Interviewer: The target is the imidazole glycerol phosphate synthase subunit HisH from Archaeoglobus fulgidus: MIAIVNYGVGNLKSISKALETVGAKVSVTSDPEKIKCASGVVFPGVGAFKSAIEKLNLIRDVIDSLEVPILGICLGMQLFATESTEGGVYRGLDYIPGRVVRFPPSVGKVPHMGWNTLKITREAEILDGVESGEFVYFVHSYYMQTDDEFVISKTDYGIDFPSGVERENYIGFQFHPEKSGKVGLRILENFVNIVKR

The starting nanobody, numbered sequentially along its chain, is: EVQLLESGGGEVQPGGSLRLSCAASGFTISNNPMSWYRQAPGKQREWVSTILSNGNLSYAESVKGRFTISRDNAKNTLYLQMSSLRAEDTAVYYCATIFGEDPENPLNALEYWGQGTLVTVKP

Co-folded model of the target and the binder:
């Protein structure tokens, strides 16, 4: 069973349905006991950084203890960082050292919204069958700065930013796999396969 | 009906230049991301370049500085200007685009591909 963590805001139907489509049993929950017992955990891309981190800090001992695969999507990837500048300066979970900052005005329109391509920078099981140049769907005004050793994919939007990261059991994507067609479903299927091991 | 038709391929000497075209019909090219891909004999298809609807450009590292992607919105045509061509640029070149949800399968996007145009760089 894969737990999708509910921060109390937003619509989680798309990620739930996408995971079920690729063969997962899912539970949308804020209950720390259900999260603790899950075989895999998803931090979804809904809500604001501040409110999400406040909810997660209430169950910090549980989520810090997880050794199962954890997938962070959009906001969920950003929560892995050391800190974010969204809405102020807030400390993240610090699972993947880094800093979440707003796109500079020089990139053009912010938010970065729509289909863009991936450049695969590192072989990773989560990206099995995914090639550079594949289209995935983005909607974000902030991006994570982190060390290249954690970066598994990048995307160009005026700057070349990390679109995928991985460290230990933490996997994160700035795009929305649940909105990214066949490529997104492949990534979610790879996550389910990682969980089942 | 969405269609993409590549042209402009041919044989060229090393160091030469070619301009590929991708004529689009059934949609307005400036409203979608457009990409070039290539497939060399016996190799997997690889990404070459992308232009986003807002005009942002990106290139594979192997072609940076040698290839230029562009579009002519009045002709509804995507271009790839190739220069300083090398033997390893020999491939069938494809253009492609993507639309949002597939109405028959809402978790899939609709990808459209051209039939390809062959570029041969002589040894």

Designer: All structures and binding changes here are computed predictions, not laboratory measurements.

Interviewer: What does Asn54→Gln + Asn56→Ser + Ser58→Asn + Ala109→Met do to the binder?

Designer: In CDR2, Asn54 hydrogen-bonds to target Tyr157, Asn56 rests against that tyrosine, and Ser58 meets target Asp156. In CDR3, Ala109 contacts target Trp115. The variant is predicted to destabilize the complex greatly. No reliable pose emerges, so contacts cannot identify the cause.

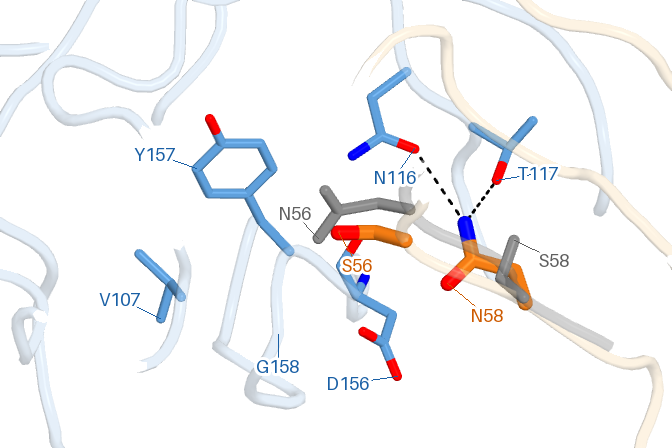
Ser58→Asn and Asn56→Ser, with old side chains gray and new ones orange, near target Asn116, Asp156 and Tyr157 in blue. The close-ups each come from a single predicted structure, whose polar contacts are dashed; the text goes by what most predictions agree on, which may be fewer bonds.

Interviewer: And Asn56→Gln + Leu57→Lys + Phe99→Leu + Gly100→Val?

Designer: Asn56 lies against target Tyr157, Leu57 grazes target Asp156, and CDR3's Phe99 and Gly100 skim target Trp115. These mutations are predicted to weaken binding. Gln56 hydrogen-bonds to the target's Tyr157 and Val107 backbone, Val100 meets target Trp115, and binder Pro106 reaches target Lys179, while framework Trp47 loses target Ser132. The mostly added contacts do not explain the decline.

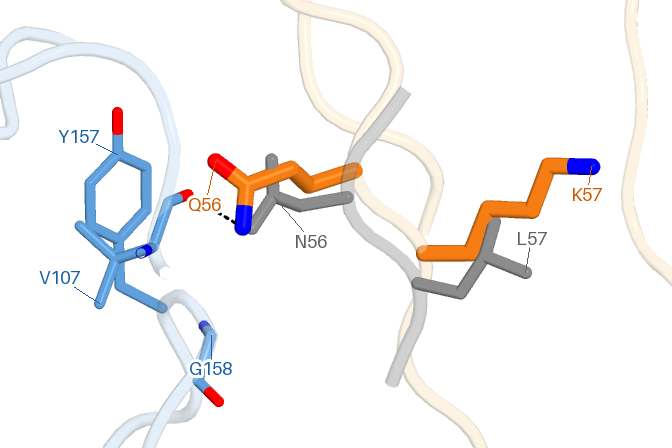
Asn56→Gln and Leu57→Lys with target Val107, Tyr157 and Gly158.

Interviewer: What about Phe99→Asp + Gly100→Pro + Asp102→Glu + Pro103→Phe, all in CDR3?

Designer: The first two originally brush target Trp115, and the others have no lasting contact. This set is predicted to destabilize the complex, although Phe103 gains target Tyr137 and binder Pro106 gains target Lys179. Moving a rigid proline within the loop might strain it.

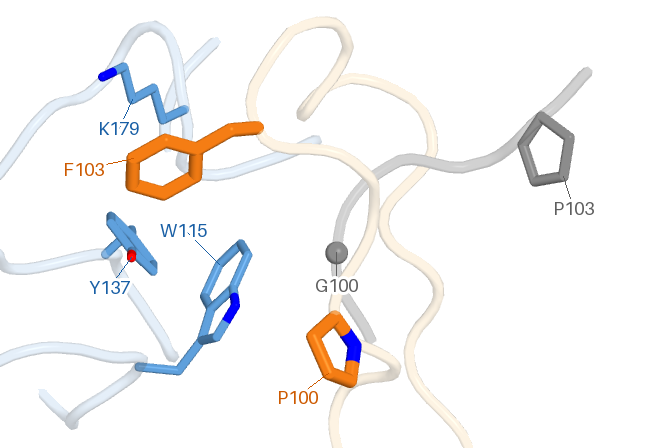
Pro103→Phe and Gly100→Pro near target Trp115, Tyr137 and Lys179, with the old binder overlaid on the new pose.

Interviewer: How does Ser35→Arg + Leu52→Asp + Asn56→Tyr fare?

Designer: CDR1's Ser35 lightly touches target Thr117 and Phe135. CDR2's Leu52 sits against target Asn116 and Tyr157, sharing the latter with Asn56. Binding is predicted to weaken sharply, with no dependable pose. Introducing charges at 35 and 52, near the target's aromatic rings, may be costly.

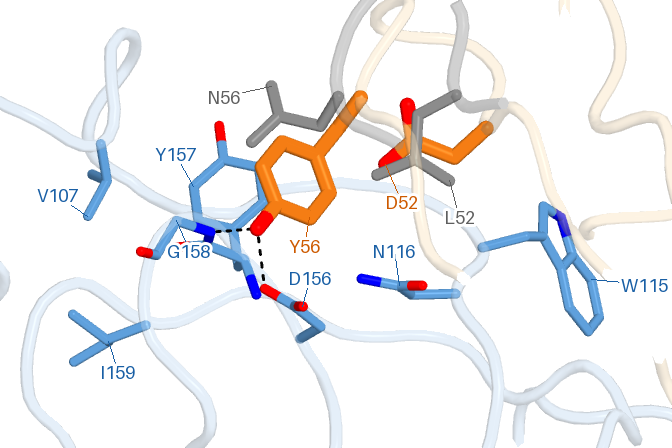
Asn56→Tyr and Leu52→Asp with target Asn116, Asp156 and Tyr157.

Interviewer: What happens with Ser35→Asp + Ile98→Val?

Designer: Ser35 borders target Thr117 and Phe135, while CDR3's Ile98 presses on target Trp115 and Phe135. The pair is predicted to destabilize the complex severely, leaving its geometry uncertain. Valine offers those rings less hydrophobic surface, and aspartate is hard to bury, so either could contribute.

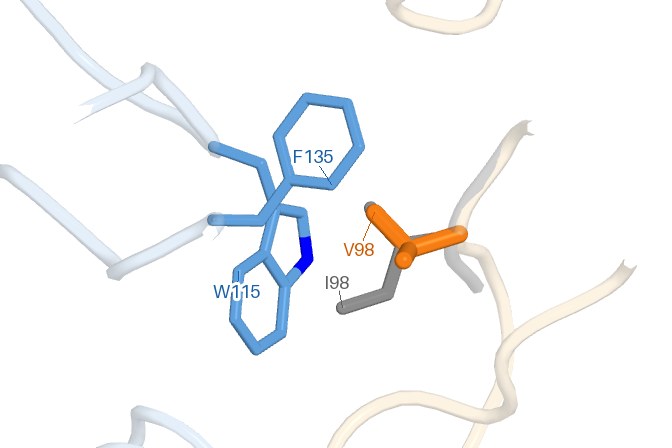
Ile98→Val beside target Trp115 and Phe135, with the variant overlaid on the earlier pose.

Interviewer: And Asn54→Ile + Phe99→Val + Leu110→Pro?

Designer: Asn54 has its hydrogen bond to target Tyr157, Phe99 grazes target Trp115, and CDR3's Leu110 has no regular partner. Predicted binding is essentially unchanged, so the baseline stays. Ile54 lies against the tyrosine, while Val99 and Pro110 make no lasting contact. Nonpolar packing may substitute for the hydrogen bond.

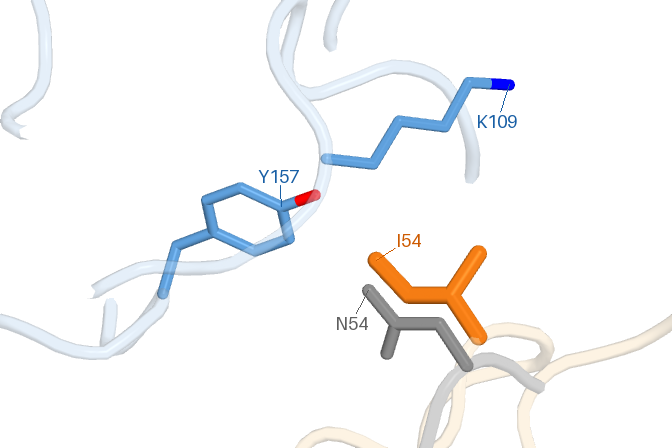
Asn54→Ile with target Lys109 and Tyr157.

Interviewer: What of Ser35→Asn + Ala109→Gly?

Designer: Ser35 just reaches target Thr117 and Phe135, and Ala109 leans on target Trp115. The variant is predicted to weaken binding greatly and has no trustworthy pose. Glycine removes the methyl group that meets the tryptophan, and asparagine may crowd position 35.

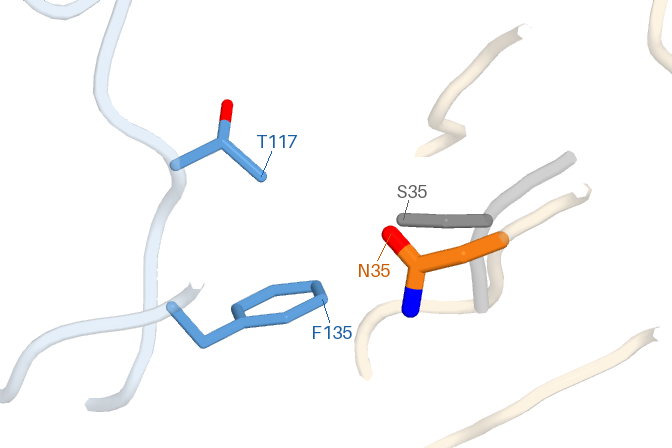
Ser35→Asn with target Thr117 and Phe135.

Interviewer: How about Leu52→Val + Ile98→Leu?

Designer: Leu52 contacts target Asn116 and Tyr157, and Ile98 contacts target Trp115 and Phe135. The complex is predicted to be strongly destabilized, without a clear pose. Both replacements remain hydrophobic, which suggests that size or shape matters too.

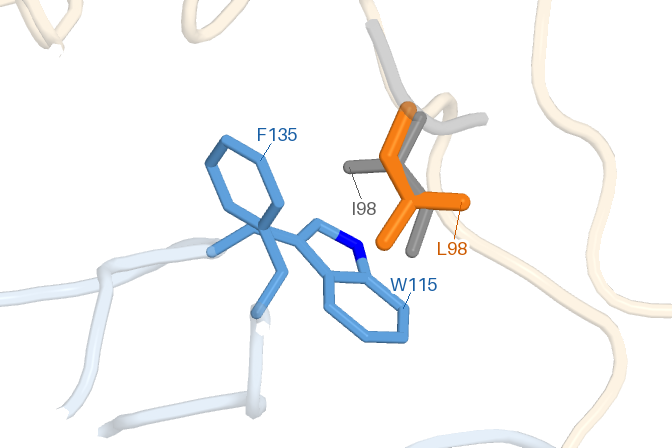
Ile98→Leu with target Trp115 and Phe135.

Interviewer: And Ser58→Arg + Thr97→Glu + Leu107→Tyr?

Designer: Ser58 meets target Asp156. In CDR3, Thr97 skims target Phe135, and Leu107 nestles against target Thr21 and Leu185. This combination is predicted to weaken binding drastically. The pose is unresolved, but glutamate beside a nonpolar ring, or a bulky tyrosine in leucine's place, could fit poorly.

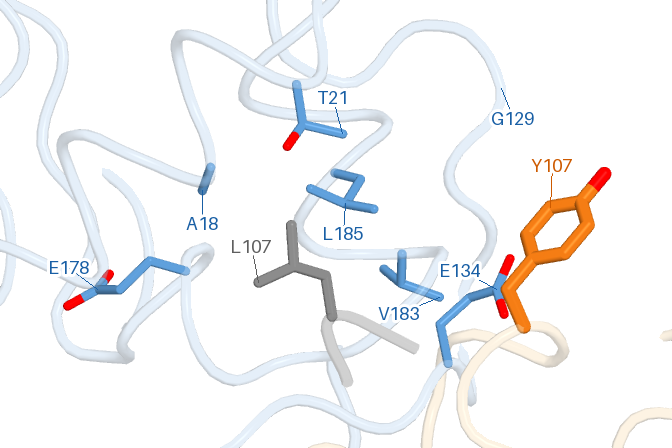
Leu107→Tyr near target Ala18, Thr21 and Leu185, with the variant overlaid on the earlier pose.

Interviewer: What does Leu52→Ile + Asn54→Ser + Ile98→Leu + Gly100→Glu do?

Designer: Leu52 touches target Asn116 and Tyr157, Asn54 bonds to that tyrosine, Ile98 covers target Trp115 and Phe135, and Gly100 brushes the tryptophan. Predicted stability is about the same, and the baseline remains. Ile52 and Leu98 keep those partners, while Ser54 and Glu100 only graze theirs. Leucine is thus tolerated at 98 here, hinting that the earlier loss involves the shorter Val52.

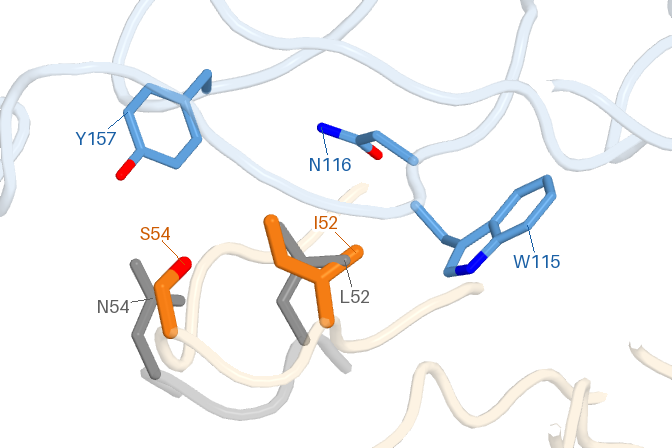
Leu52→Ile and Asn54→Ser with target Trp115, Asn116 and Tyr157.

Interviewer: What about Pro33→Tyr + Leu52→His + Phe99→Met + Leu107→Val?

Designer: CDR1's Pro33 sits on target Trp115 and Phe135, Leu52 on target Asn116 and Tyr157, and Leu107 on target Thr21 and Leu185. Phe99 skims the tryptophan. The variant is predicted to destabilize the complex greatly, with no reliable placement. Reshaping several hydrophobic contacts together probably spoils the fit.

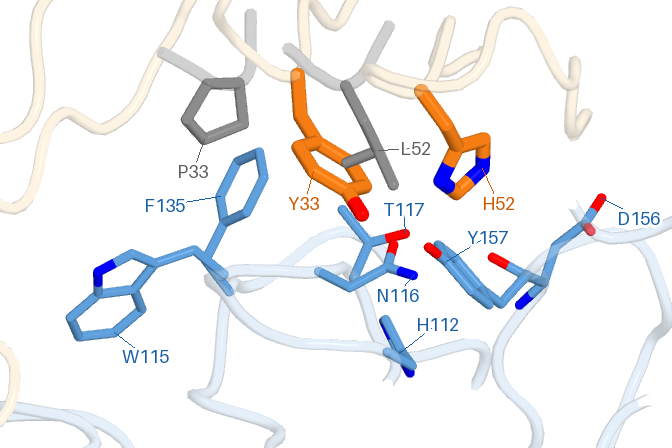
Leu52→His and Pro33→Tyr with target Trp115, Asn116, Phe135 and Tyr157.

Interviewer: How does Asn56→Tyr + Ser58→Lys fare?

Designer: Asn56 rests on target Tyr157 and Ser58 on target Asp156. The pair is predicted to strengthen binding and becomes the baseline. Tyr56 lies across target Asp156, Tyr157 and Gly158, hydrogen-bonding to the aspartate and the glycine backbone. Lys58 keeps the aspartate contact and hydrogen-bonds to target Asn116 and Thr117.

Elsewhere, binder Glu111 gains a salt bridge to target Lys182, binder Trp47 loses target Ser132, and binder Lys64 no longer sits near the like charge of target Lys119. The longer side chains probably help by reaching more polar partners. Neither earns sole credit, and Tyr56 does not rescue the earlier variant carrying Arg35 and Asp52.

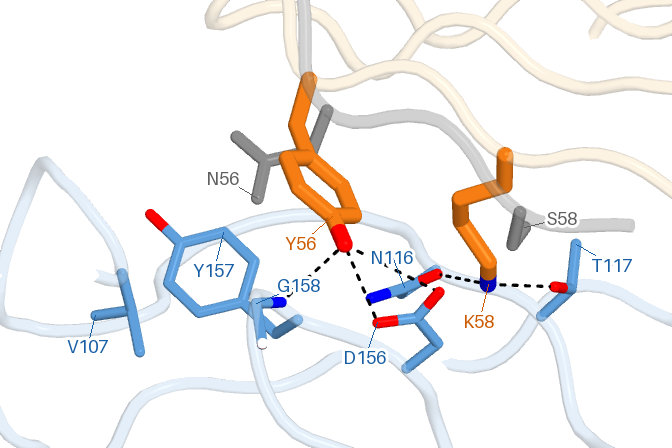
Asn56→Tyr and Ser58→Lys with target Asn116, Thr117, Asp156, Tyr157 and Gly158.

Interviewer: And Leu52→Gln + Asn54→Gln + Pro106→Ile?

Designer: Leu52 meets target Asn116 and Tyr157, Asn54 bonds to that tyrosine, and CDR3's Pro106 now contacts target Leu185. Binding is predicted to weaken steeply, and no pose is dependable. A polar residue at 52 is a plausible cause, though Gln54 also appears in another large loss.

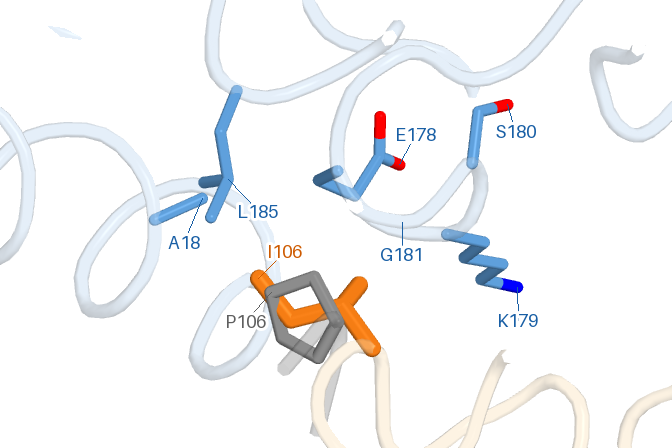
Pro106→Ile with target Lys179, Gly181 and Leu185.

Interviewer: What happens with Ser35→Thr + Tyr56→His?

Designer: Ser35 grazes target Phe135, while Tyr56 spans the target's Asp156 to Gly158. These mutations are predicted to destabilize the complex severely, leaving the pose uncertain. Histidine may fall short of tyrosine's hydrogen-bond partners, or position 35 may lack room for another methyl group.

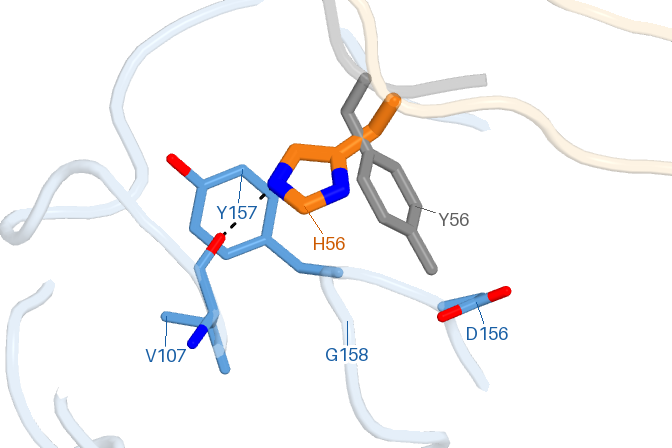
Tyr56→His with target Asp156, Tyr157 and Gly158.

Interviewer: What of Leu57→Lys + Phe99→Ile + Asn105→Asp + Pro106→Leu?

Designer: Leu57 now has no regular partner, Phe99 skims target Trp115, CDR3's Asn105 brushes target Lys17, and Pro106 touches target Leu185. The variant is predicted to stabilize the complex and is carried forward.

Leu106 settles against target Trp115, Tyr137 and Lys179 and forms a backbone-to-backbone hydrogen bond with target Gly181. Binder Leu107 gains target Glu178, while binder Glu111 loses its salt bridge. Lys57 and Ile99 make no lasting contact, and Asp105 still only brushes its lysine. Leucine's reach and freer backbone may explain the gain, but no variant isolates it.

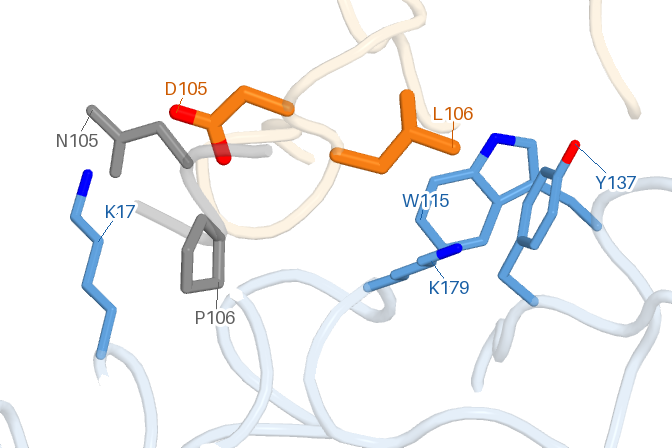
Pro106→Leu and Asn105→Asp near target Lys17, Trp115, Tyr137 and Lys179, with the old binder overlaid on the new pose.

Interviewer: How about Glu104→Asp + Leu110→Lys + Glu111→Asn?

Designer: In CDR3, Glu104 and Leu110 lack persistent contacts, while Glu111 sits near the similarly negative target Glu134. This set is predicted to strengthen binding and is kept. Asp104 and Lys110 remain without partners, and Asn111 lightly touches target Phe135. Relief of charge repulsion is a likely reason, though the mutations are not separated.

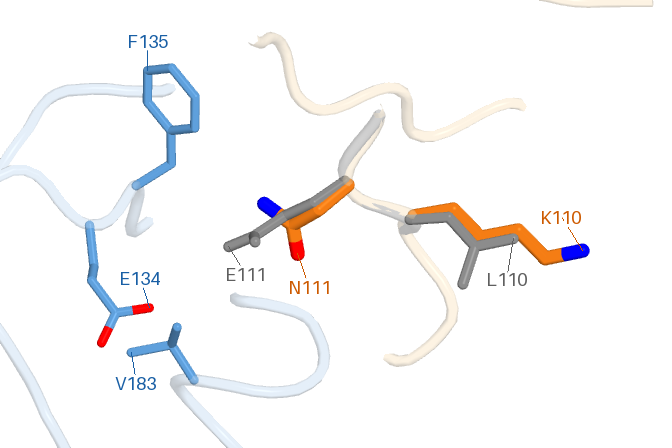
Glu111→Asn and Leu110→Lys with target Glu134, Phe135 and Val183.

Interviewer: Which design is best overall?

Designer: The one carrying Asn56→Tyr + Leu57→Lys + Ser58→Lys + Phe99→Ile + Glu104→Asp + Asn105→Asp + Pro106→Leu + Leu110→Lys + Glu111→Asn. Together these are predicted to strengthen binding greatly over the start, with a confidently modelled interface.

Its sequence is: EVQLLESGGGEVQPGGSLRLSCAASGFTISNNPMSWYRQAPGKQREWVSTILSNGYKKYAESVKGRFTISRDNAKNTLYLQMSSLRAEDTAVYYCATIIGEDPDDLLNAKNYWGQGTLVTVKP

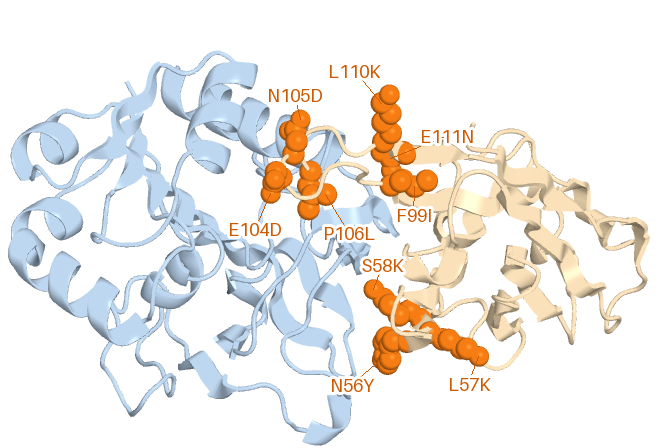
The final complex, with the target pale blue, the binder pale orange and side chains that differ from the start as orange spheres.

Interviewer: What does this target want from a binder?

Designer: The predictions favor closely fitted nonpolar side chains over target Trp115, Phe135 and Tyr137, supplied by binder Pro33, Ile98, Leu106 and Ala109. Binder Leu107 extends that surface to target Ala18 and Leu185.

Around target Asn116 and Tyr157, they favor leucine or isoleucine at binder position 52, with long hydrogen-bonding side chains, tyrosine and lysine, at 56 and 58. Position 54 can accept isoleucine or serine as well as asparagine. In the binder's framework, Tyr37 hydrogen-bonds to the backbone of target Gly133, Trp47 rests on that glycine, and Thr50 meets target Thr117.

They appear to disfavor a negative charge near target Glu134, polar or shorter residues at binder position 52, and anything larger than serine at 35. Every variant combines mutations, so these preferences at single positions remain inferences.